# A nanobody against a STAS/SEC14 domain protein

The target is a STAS/SEC14 domain-containing protein from Bacillaceae. The site combines strand residues with helices bearing charged and hydrophobic side chains.

Target sequence: MYTVKIIDKEEKIGMLKWEGMVKATEIDNATADLKELHKEFGDQKYYLMVDVKDLKVFSPDAKEKIVEQQKWIKSSLHVSAVVMDKKLIERQLKELGSRSSTDEIEIFFPAYEEALAYLEELASKKSS

Starting nanobody: QVQLVESGGGLAQAGGSLRLSCAASGRSLRYYTMAWFRQPPGKEREFVAAGLSVGSTTYYADSVKGRFTISRDNAKNTVYLQMNSLKPEDTAVYYCAAGNSYDVSDPENVDYWGQGTQVTVSS

Structure prediction before any mutation:
Amino acid sequence: MYTVKIIDKEEKIGMLKWEGMVKATEIDNATADLKELHKEFGDQKYYLMVDVKDLKVFSPDAKEKIVEQQKWIKSSLHVSAVVMDKKLIERQLKELGSRSSTDEIEIFFPAYEEALAYLEELASKKSS
Amino acid sequence: QVQLVESGGGLAQAGGSLRLSCAASGRSLRYYTMAWFRQPPGKEREFVAAGLSVGSTTYYADSVKGRFTISRDNAKNTVYLQMNSLKPEDTAVYYCAAGNSYDVSDPENVDYWGQGTQVTVSS
């Protein structure tokens, strides 16, 4: 299951959430929604919260789709803040980020509130 | 390949100051948390200081609070540790560390380590 929404339209902060078992078709649907979200930000670079606290597993073919999604989205983002409090899953996500080079613009937090405060601080400094 | 290279270590007198530098190369670490660890003679490696890549958030071990300051120059891809009011207990090999995690005080969250630089504080 996934959720795509806008957290703050004026500061250009969006959210992508993954829950449970994630399949390749859900990644394609999330990509379509992320394209619409980018249009809502006027096709400008934005900040992305990636909430994966409730993620259990990516299916094998979903891992390849995630790498492709990350390569595609990287140029649209200033930075992504990833929320995950389980080290084994975080390590797997860091591996995917290394394969797509999104690790250059992503940072992991154990809690949503810390990730949001970080993104809000960056957005208020207008890093363009 | 990412490389972290420390410099600025050496001999200091108690009450003196040193400034360590860590230059990063190979790829962008702009959004990585940068940290310093140290390993005193005959002891385990311990956390010293960390700073988030952008923003004002910094963390210090209690033993160095108020004496040490971590800072960063993203244009030079370099992190610094200003060490003031040095004590003989600060004698250690100091390591630069980087990870794309908020909390790099846990060495499991460190993705890259430097080679280390020796700091010796005489009484």

All structures and binding effects here are computed, with none measured. Numbering is sequential along each chain, without an antibody scheme. Mutations are always in the binder, and each mutant is built on and compared with the incumbent, the best design so far.

## CDR2 and its neighbouring loops

Q: Briefly, what does S53L do to predicted binding?

A: It impairs it greatly. In CDR2, S53 hydrogen-bonds to target Y118. Leucine removes the hydroxyl and adds bulk, and the mutant cannot be placed reliably. Crowding is a plausible cause.

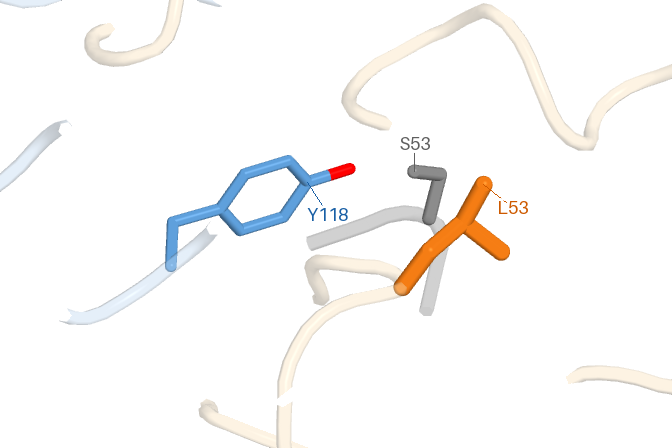
S53L laid onto the earlier pose beside target Y118, with the old side chain gray, the new one orange and target residues blue. Only one of the repeated predictions is pictured each time, with dashes for its possible hydrogen bonds; only those that persist from model to model count as bonds in the text.

Q: Claim: the L52F, S101N mutant is a better binder than the incumbent. Agree or disagree?

A: Disagree; the predictions are about equal. In CDR2, F52 keeps leucine's contact with target Y118 and adds I107. In CDR3, N101 hydrogen-bonds to target E90, which serine only grazed. The extra contacts bring no net benefit, so neither mutation is kept.

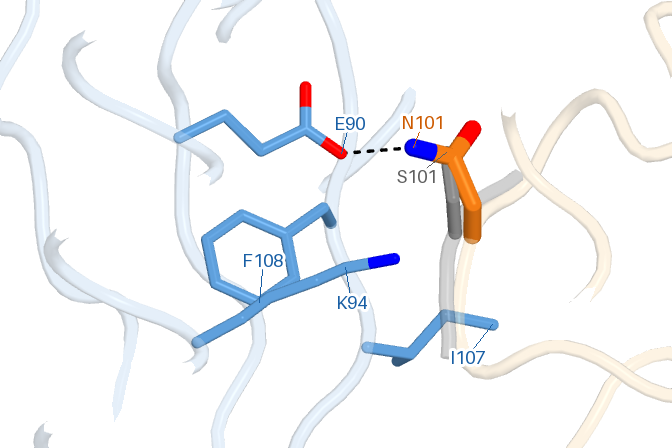
S101N near target E90, K94, I107 and F108.

Q: My colleague expects S28H with V54I to bind more poorly. Is that so?

A: Yes, the prediction is worse. CDR1 position 28 hardly reaches target E104 with either side chain. In CDR2, V54 rests on target L122, and the larger isoleucine also meets E121. These contacts do not explain the decline.

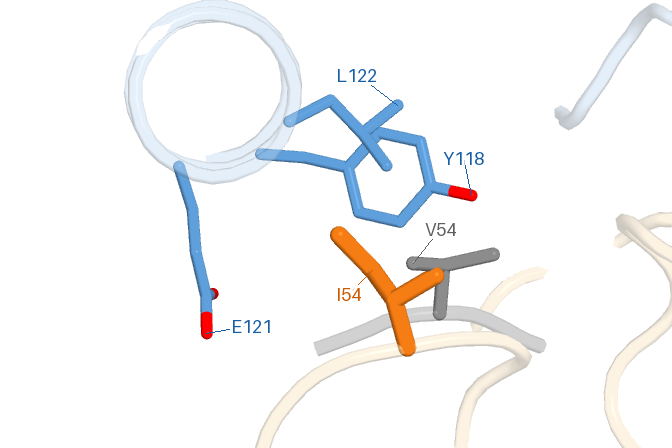
V54I near target Y118, E121 and L122.

## CDR3 and CDR1 along the strand and charged helix

Q: Would you keep the D111E mutant or drop it?

A: Drop it; predicted binding suffers. In CDR3, D111 forms a salt bridge with target K94. Glutamate, one carbon longer, loses that bridge and sits near the like-charged target D103. Binder N100 also loses its hydrogen bond to K94. Reach appears to matter as well as charge.

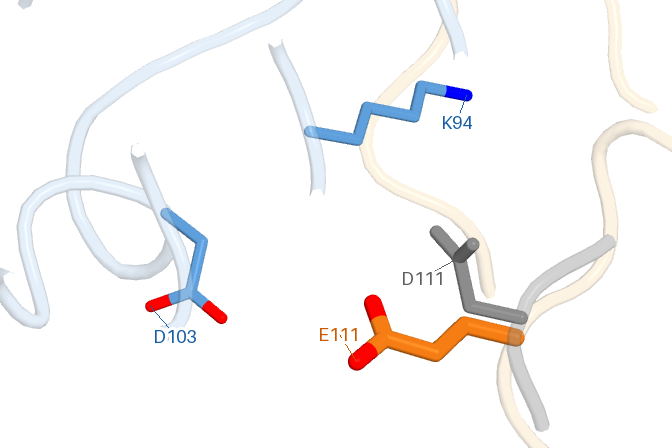
D111E near target K94 and D103.

Q: Is the binder improved by Y32F with N100D?

A: It appears not; computed binding is far worse, with no dependable pose. Y32 in CDR1 only brushes target D103 and E104. N100 in CDR3 hydrogen-bonds to target K94 and the backbones of E106 and F108. Aspartate lacks asparagine's side-chain donor, which may disrupt this network, although Y32F could contribute.

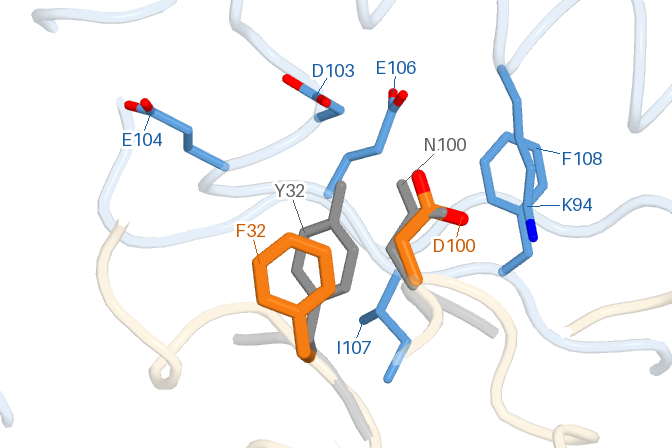
N100D and Y32F laid onto the earlier pose near target K94, D103, E104 and E106 through F108.

Q: In brief, how do Y31W and N100F affect modelled binding?

A: They weaken it severely, leaving the pose uncertain. Y31 in CDR1 lies against target V79 and I105, where tryptophan may be too large. F100 cannot make asparagine's side-chain hydrogen bonds. Either could be responsible.

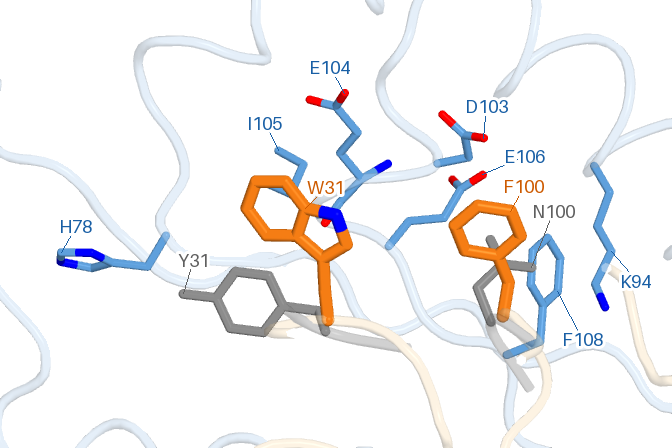
Y31W and N100F laid onto the earlier pose near target H78, K94, I105, E106 and F108.

Q: Claim: S28Q with D111E beats the incumbent. Agree or disagree?

A: Disagree; it is predicted to bind worse. No reliable pose emerges, but S28 has little contact to lose, and D111E alone already breaks the bridge to target K94. Glutamine at 28 provides no rescue.

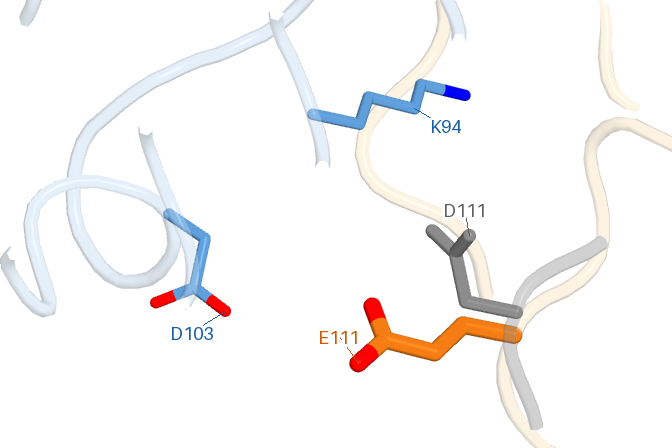
D111E beside target K94 and D103.

Q: Is my colleague right to expect poorer binding from Y32R with Y102E?

A: Yes, far poorer in the model, which finds no convincing placement. Y102 in CDR3 pairs its backbone with target F108 and lays its ring on F109, P110 and E114. Glutamate there might be repelled by E114. Any attraction of R32 to target D103 or E104 is insufficient to save the mutant.

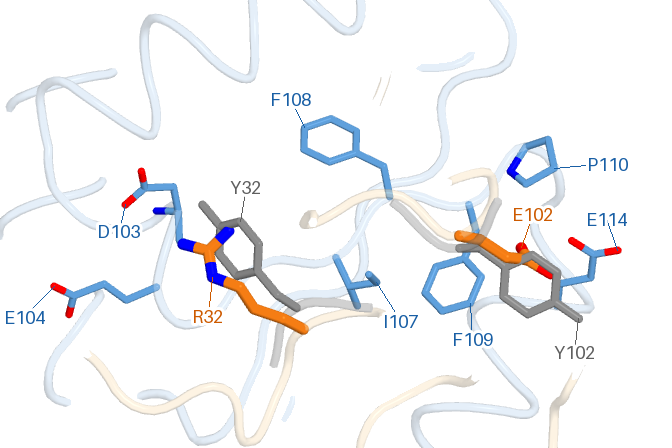
Y102E and Y32R near target D103, E104, F108, F109, P110 and E114.

Q: Keep N109D or drop it?

A: Keep it; predicted binding improves, making this the incumbent. N109 in CDR3 only skims the target helix. Aspartate forms salt bridges with target K87 and R91, and its backbone hydrogen-bonds to K94. Nearby, binder D106 switches from K87 to R91. The basic patch apparently welcomes another acid, despite the closeness of target E90.

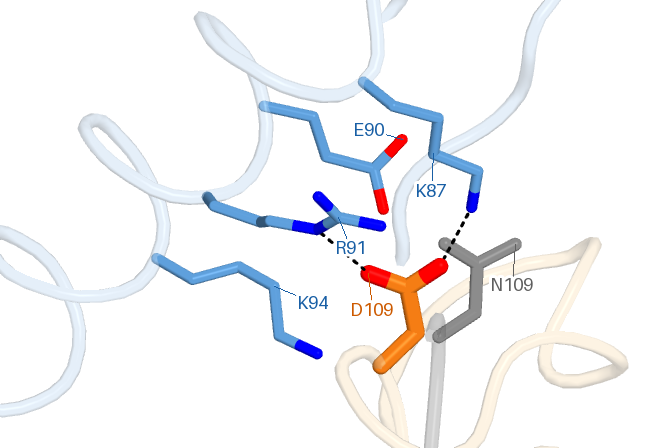
N109D among target K87, E90, R91 and K94.

## The C-terminal helix and the adjoining strand

Q: Is this binder improved by S28T with V54P?

A: It appears not; predicted binding is essentially unchanged. T28 remains peripheral. V54 now touches target Y118, E121 and L122, whereas proline keeps only L122. Binder S53 gains a backbone hydrogen bond to Y118, perhaps compensating. The incumbent stays.

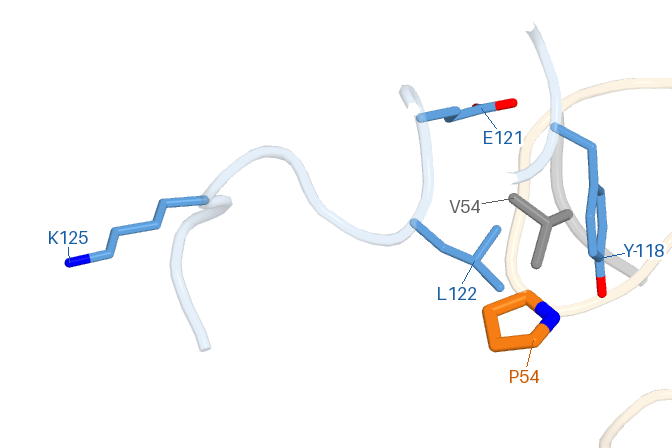
V54P near target Y118, E121, L122 and K125.

Q: Briefly, what is predicted for Y102L with D111Q?

A: Much weaker binding, without a trustworthy pose. Leucine replaces the ring lying on target F109 and P110, and neutral glutamine cannot form the salt bridge to target K94. Losing that bridge is a reasonable suspect given D111E, but the two effects are not separated.

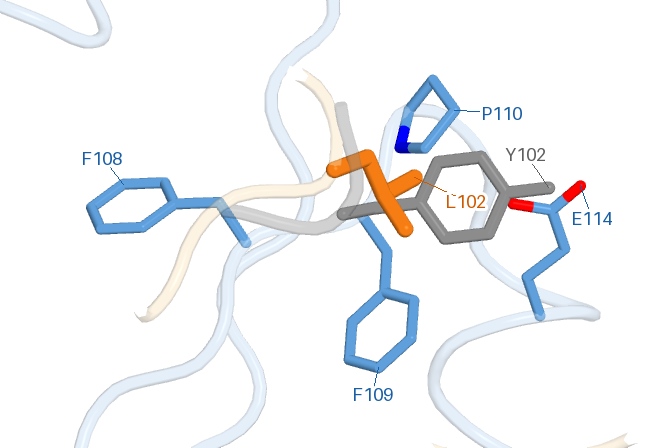
Y102L near target F108, F109, P110 and E114.

Q: Claim: Y32K with G55L makes a better binder. Agree or disagree?

A: Disagree; modelled binding is worse. Y32 now rests on target D103 and hydrogen-bonds to its side chain and backbone. Lysine keeps only the backbone bond and forms no salt bridge. In CDR2, L55 leans on target Y118 and E121 but loses glycine's backbone bond to E121. Both changes sacrifice polar contacts, which may explain the decline.

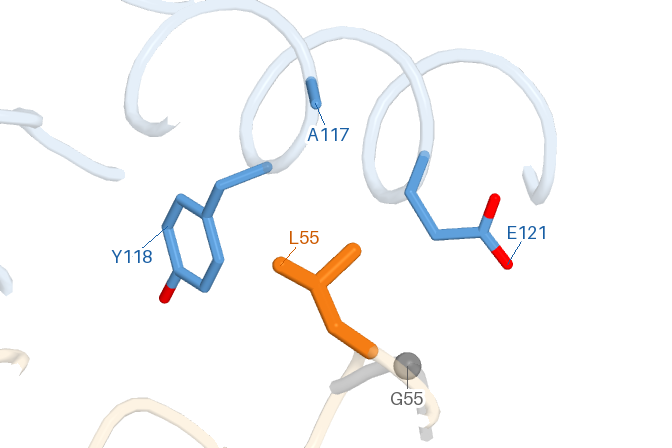
G55L near target A117, Y118 and E121.

Q: My colleague thinks S101T with Y102A binds more poorly. What is your opinion?

A: No, it is predicted to bind more strongly, and becomes the incumbent. T101 keeps serine's hydrogen bond to target E90 but loses the one to K87. A102 retains the backbone pairing with target F108 and contact with F109, giving up P110 and E114. Fewer contacts do not explain a gain; threonine's preference for extended backbones might help. Neither mutation can claim sole credit, but the ring is dispensable here.

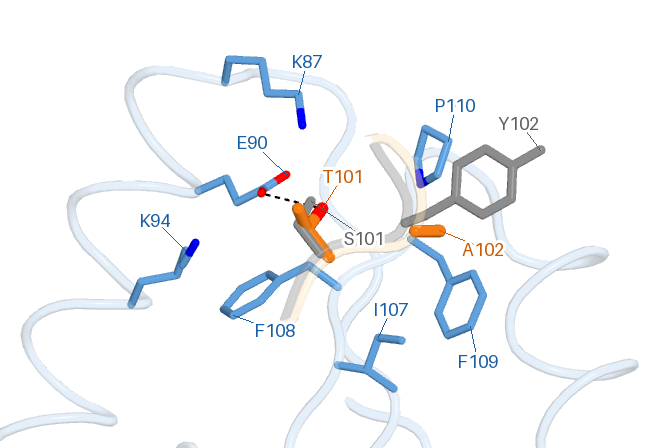
Y102A and S101T near target K87, E90, K94 and I107 through P110.

Q: Would you keep or drop S53G with G55S?

A: Keep it as the new incumbent; computed binding improves. G53 hydrogen-bonds to target Y118 through its backbone, needing no hydroxyl. G55 has only glancing contact by now, whereas S55 nestles against Y118 and hydrogen-bonds to target E121. Binder Y31, S56 and T101 gain hydrogen bonds, though binder D109 loses its bridge to target R91. Together the mutations may seat CDR2 more closely on the helix.

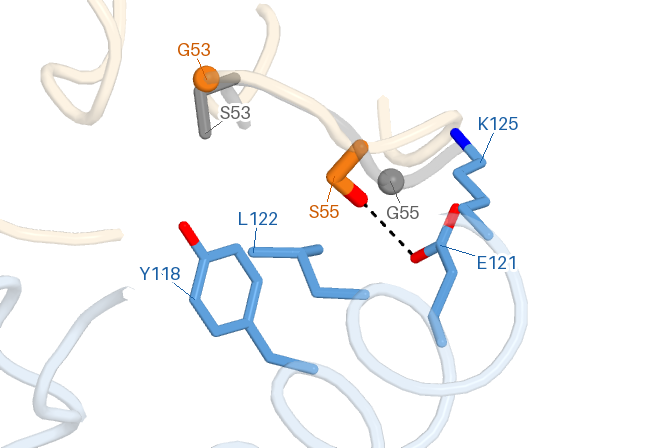
G55S and S53G near target Y118, E121, L122 and K125.

## CDR1 at the acidic patch, with CDR2 and CDR3

Q: Is the binder improved by Y32W?

A: Apparently not; the prediction is about the same, so tyrosine stays. Y32 hydrogen-bonds to the side chain of target D103, while tryptophan rests on that residue and bonds to its backbone. Gains and losses elsewhere seem to balance. A larger ring with a donor is tolerated.

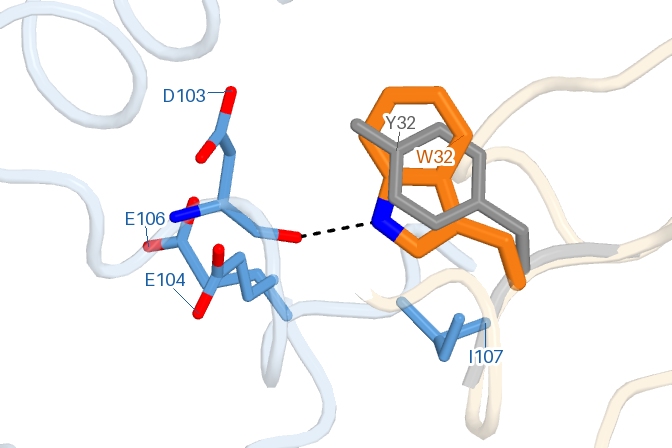
Y32W near target D103, E104, E106 and I107.

Q: In brief, what do Y32F and L52R do to predicted binding?

A: They impair it sharply. F32 lacks the hydroxyl that bonds to target D103. R52 gains a salt bridge with target E114 but abandons leucine's contacts with I107, F109 and Y118. One bridge probably cannot repay the lost hydrophobic packing and hydrogen bonding.

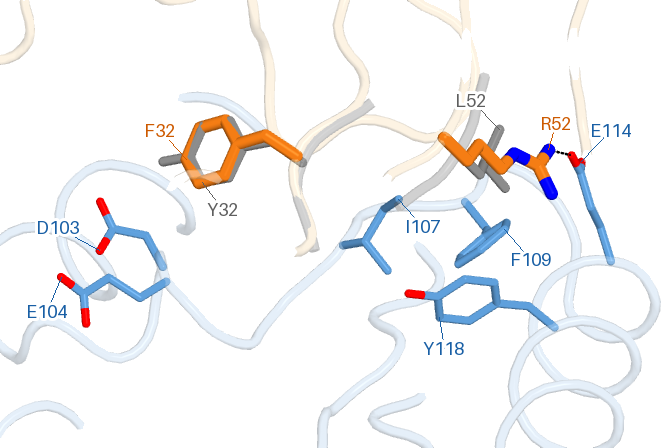
L52R and Y32F near target D103, E104, I107, F109, E114 and Y118.

Q: Claim: Y32R with A102F outperforms the incumbent. Agree or disagree?

A: Disagree; it is predicted to bind far worse. R32 loses the hydrogen bond to target D103 and scarcely engages the acids. F102 restores ring contacts with target P110 and E114, but binder Y31 and G53 lose hydrogen bonds. Earlier incumbents accommodate a ring at 102, so its bulk alone is an uncertain explanation.

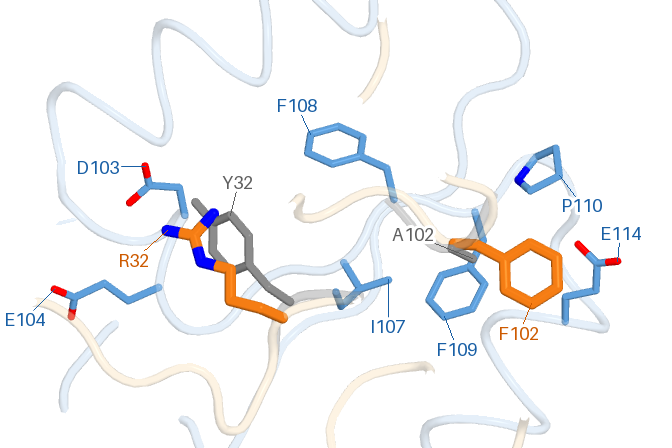
A102F and Y32R near target D103, E104, F108, F109, P110 and E114.

Q: Is my colleague correct that L52M with S55E binds more poorly?

A: Yes, the computed loss is large. M52 keeps target F109 and Y118 but loses I107. E55 replaces serine's hydrogen bond to target E121 with a close approach of like charges, and binder G53 loses its bond to Y118. Repulsion and poorer packing may both contribute.

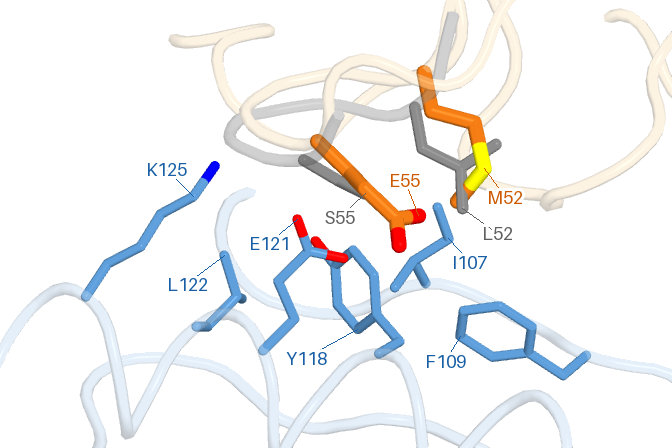
L52M and S55E near target I107, F109, Y118, E121, L122 and K125.

## What this target wants

The best design carries S53G, G55S, S101T, Y102A and N109D. It has a confidently modelled interface and is predicted to bind far better than the starting nanobody.

Final sequence: QVQLVESGGGLAQAGGSLRLSCAASGRSLRYYTMAWFRQPPGKEREFVAAGLGVSSTTYYADSVKGRFTISRDNAKNTVYLQMNSLKPEDTAVYYCAAGNTADVSDPEDVDYWGQGTQVTVSS

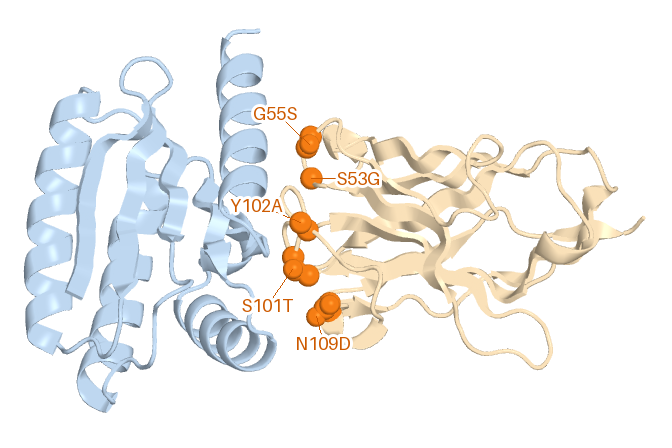
The final complex, with the target pale blue, the binder pale orange and side chains that differ from the start as orange spheres.

In CDR3, the predictions favor N100, T101 and A102 running along the target strand, with backbone pairing at F108. They also favor acids facing the basic helix: binder E108, D109 and D111 meet target R91, K87 and K94, respectively. Position 111 prefers the short aspartate.

In CDR2, they favor hydrophobic L52 against target I107, F109 and Y118, and V54 against L122. Small residues suit the rest of this stretch: G53 at target Y118, with S55 and S56 hydrogen-bonding to E121.

In CDR1, the favored design keeps R27 bridging target D103 and E104, Y31 against target V79 and I105, and an aromatic hydrogen-bond donor at 32.

The predictions argue most directly against leucine at 53 and glutamate at 111. Paired mutations give less certain warnings against replacing N100, placing a positive charge at 32 or 52, and putting a bulky or acidic residue at 55. Extra contacts alone are an unreliable guide on this surface.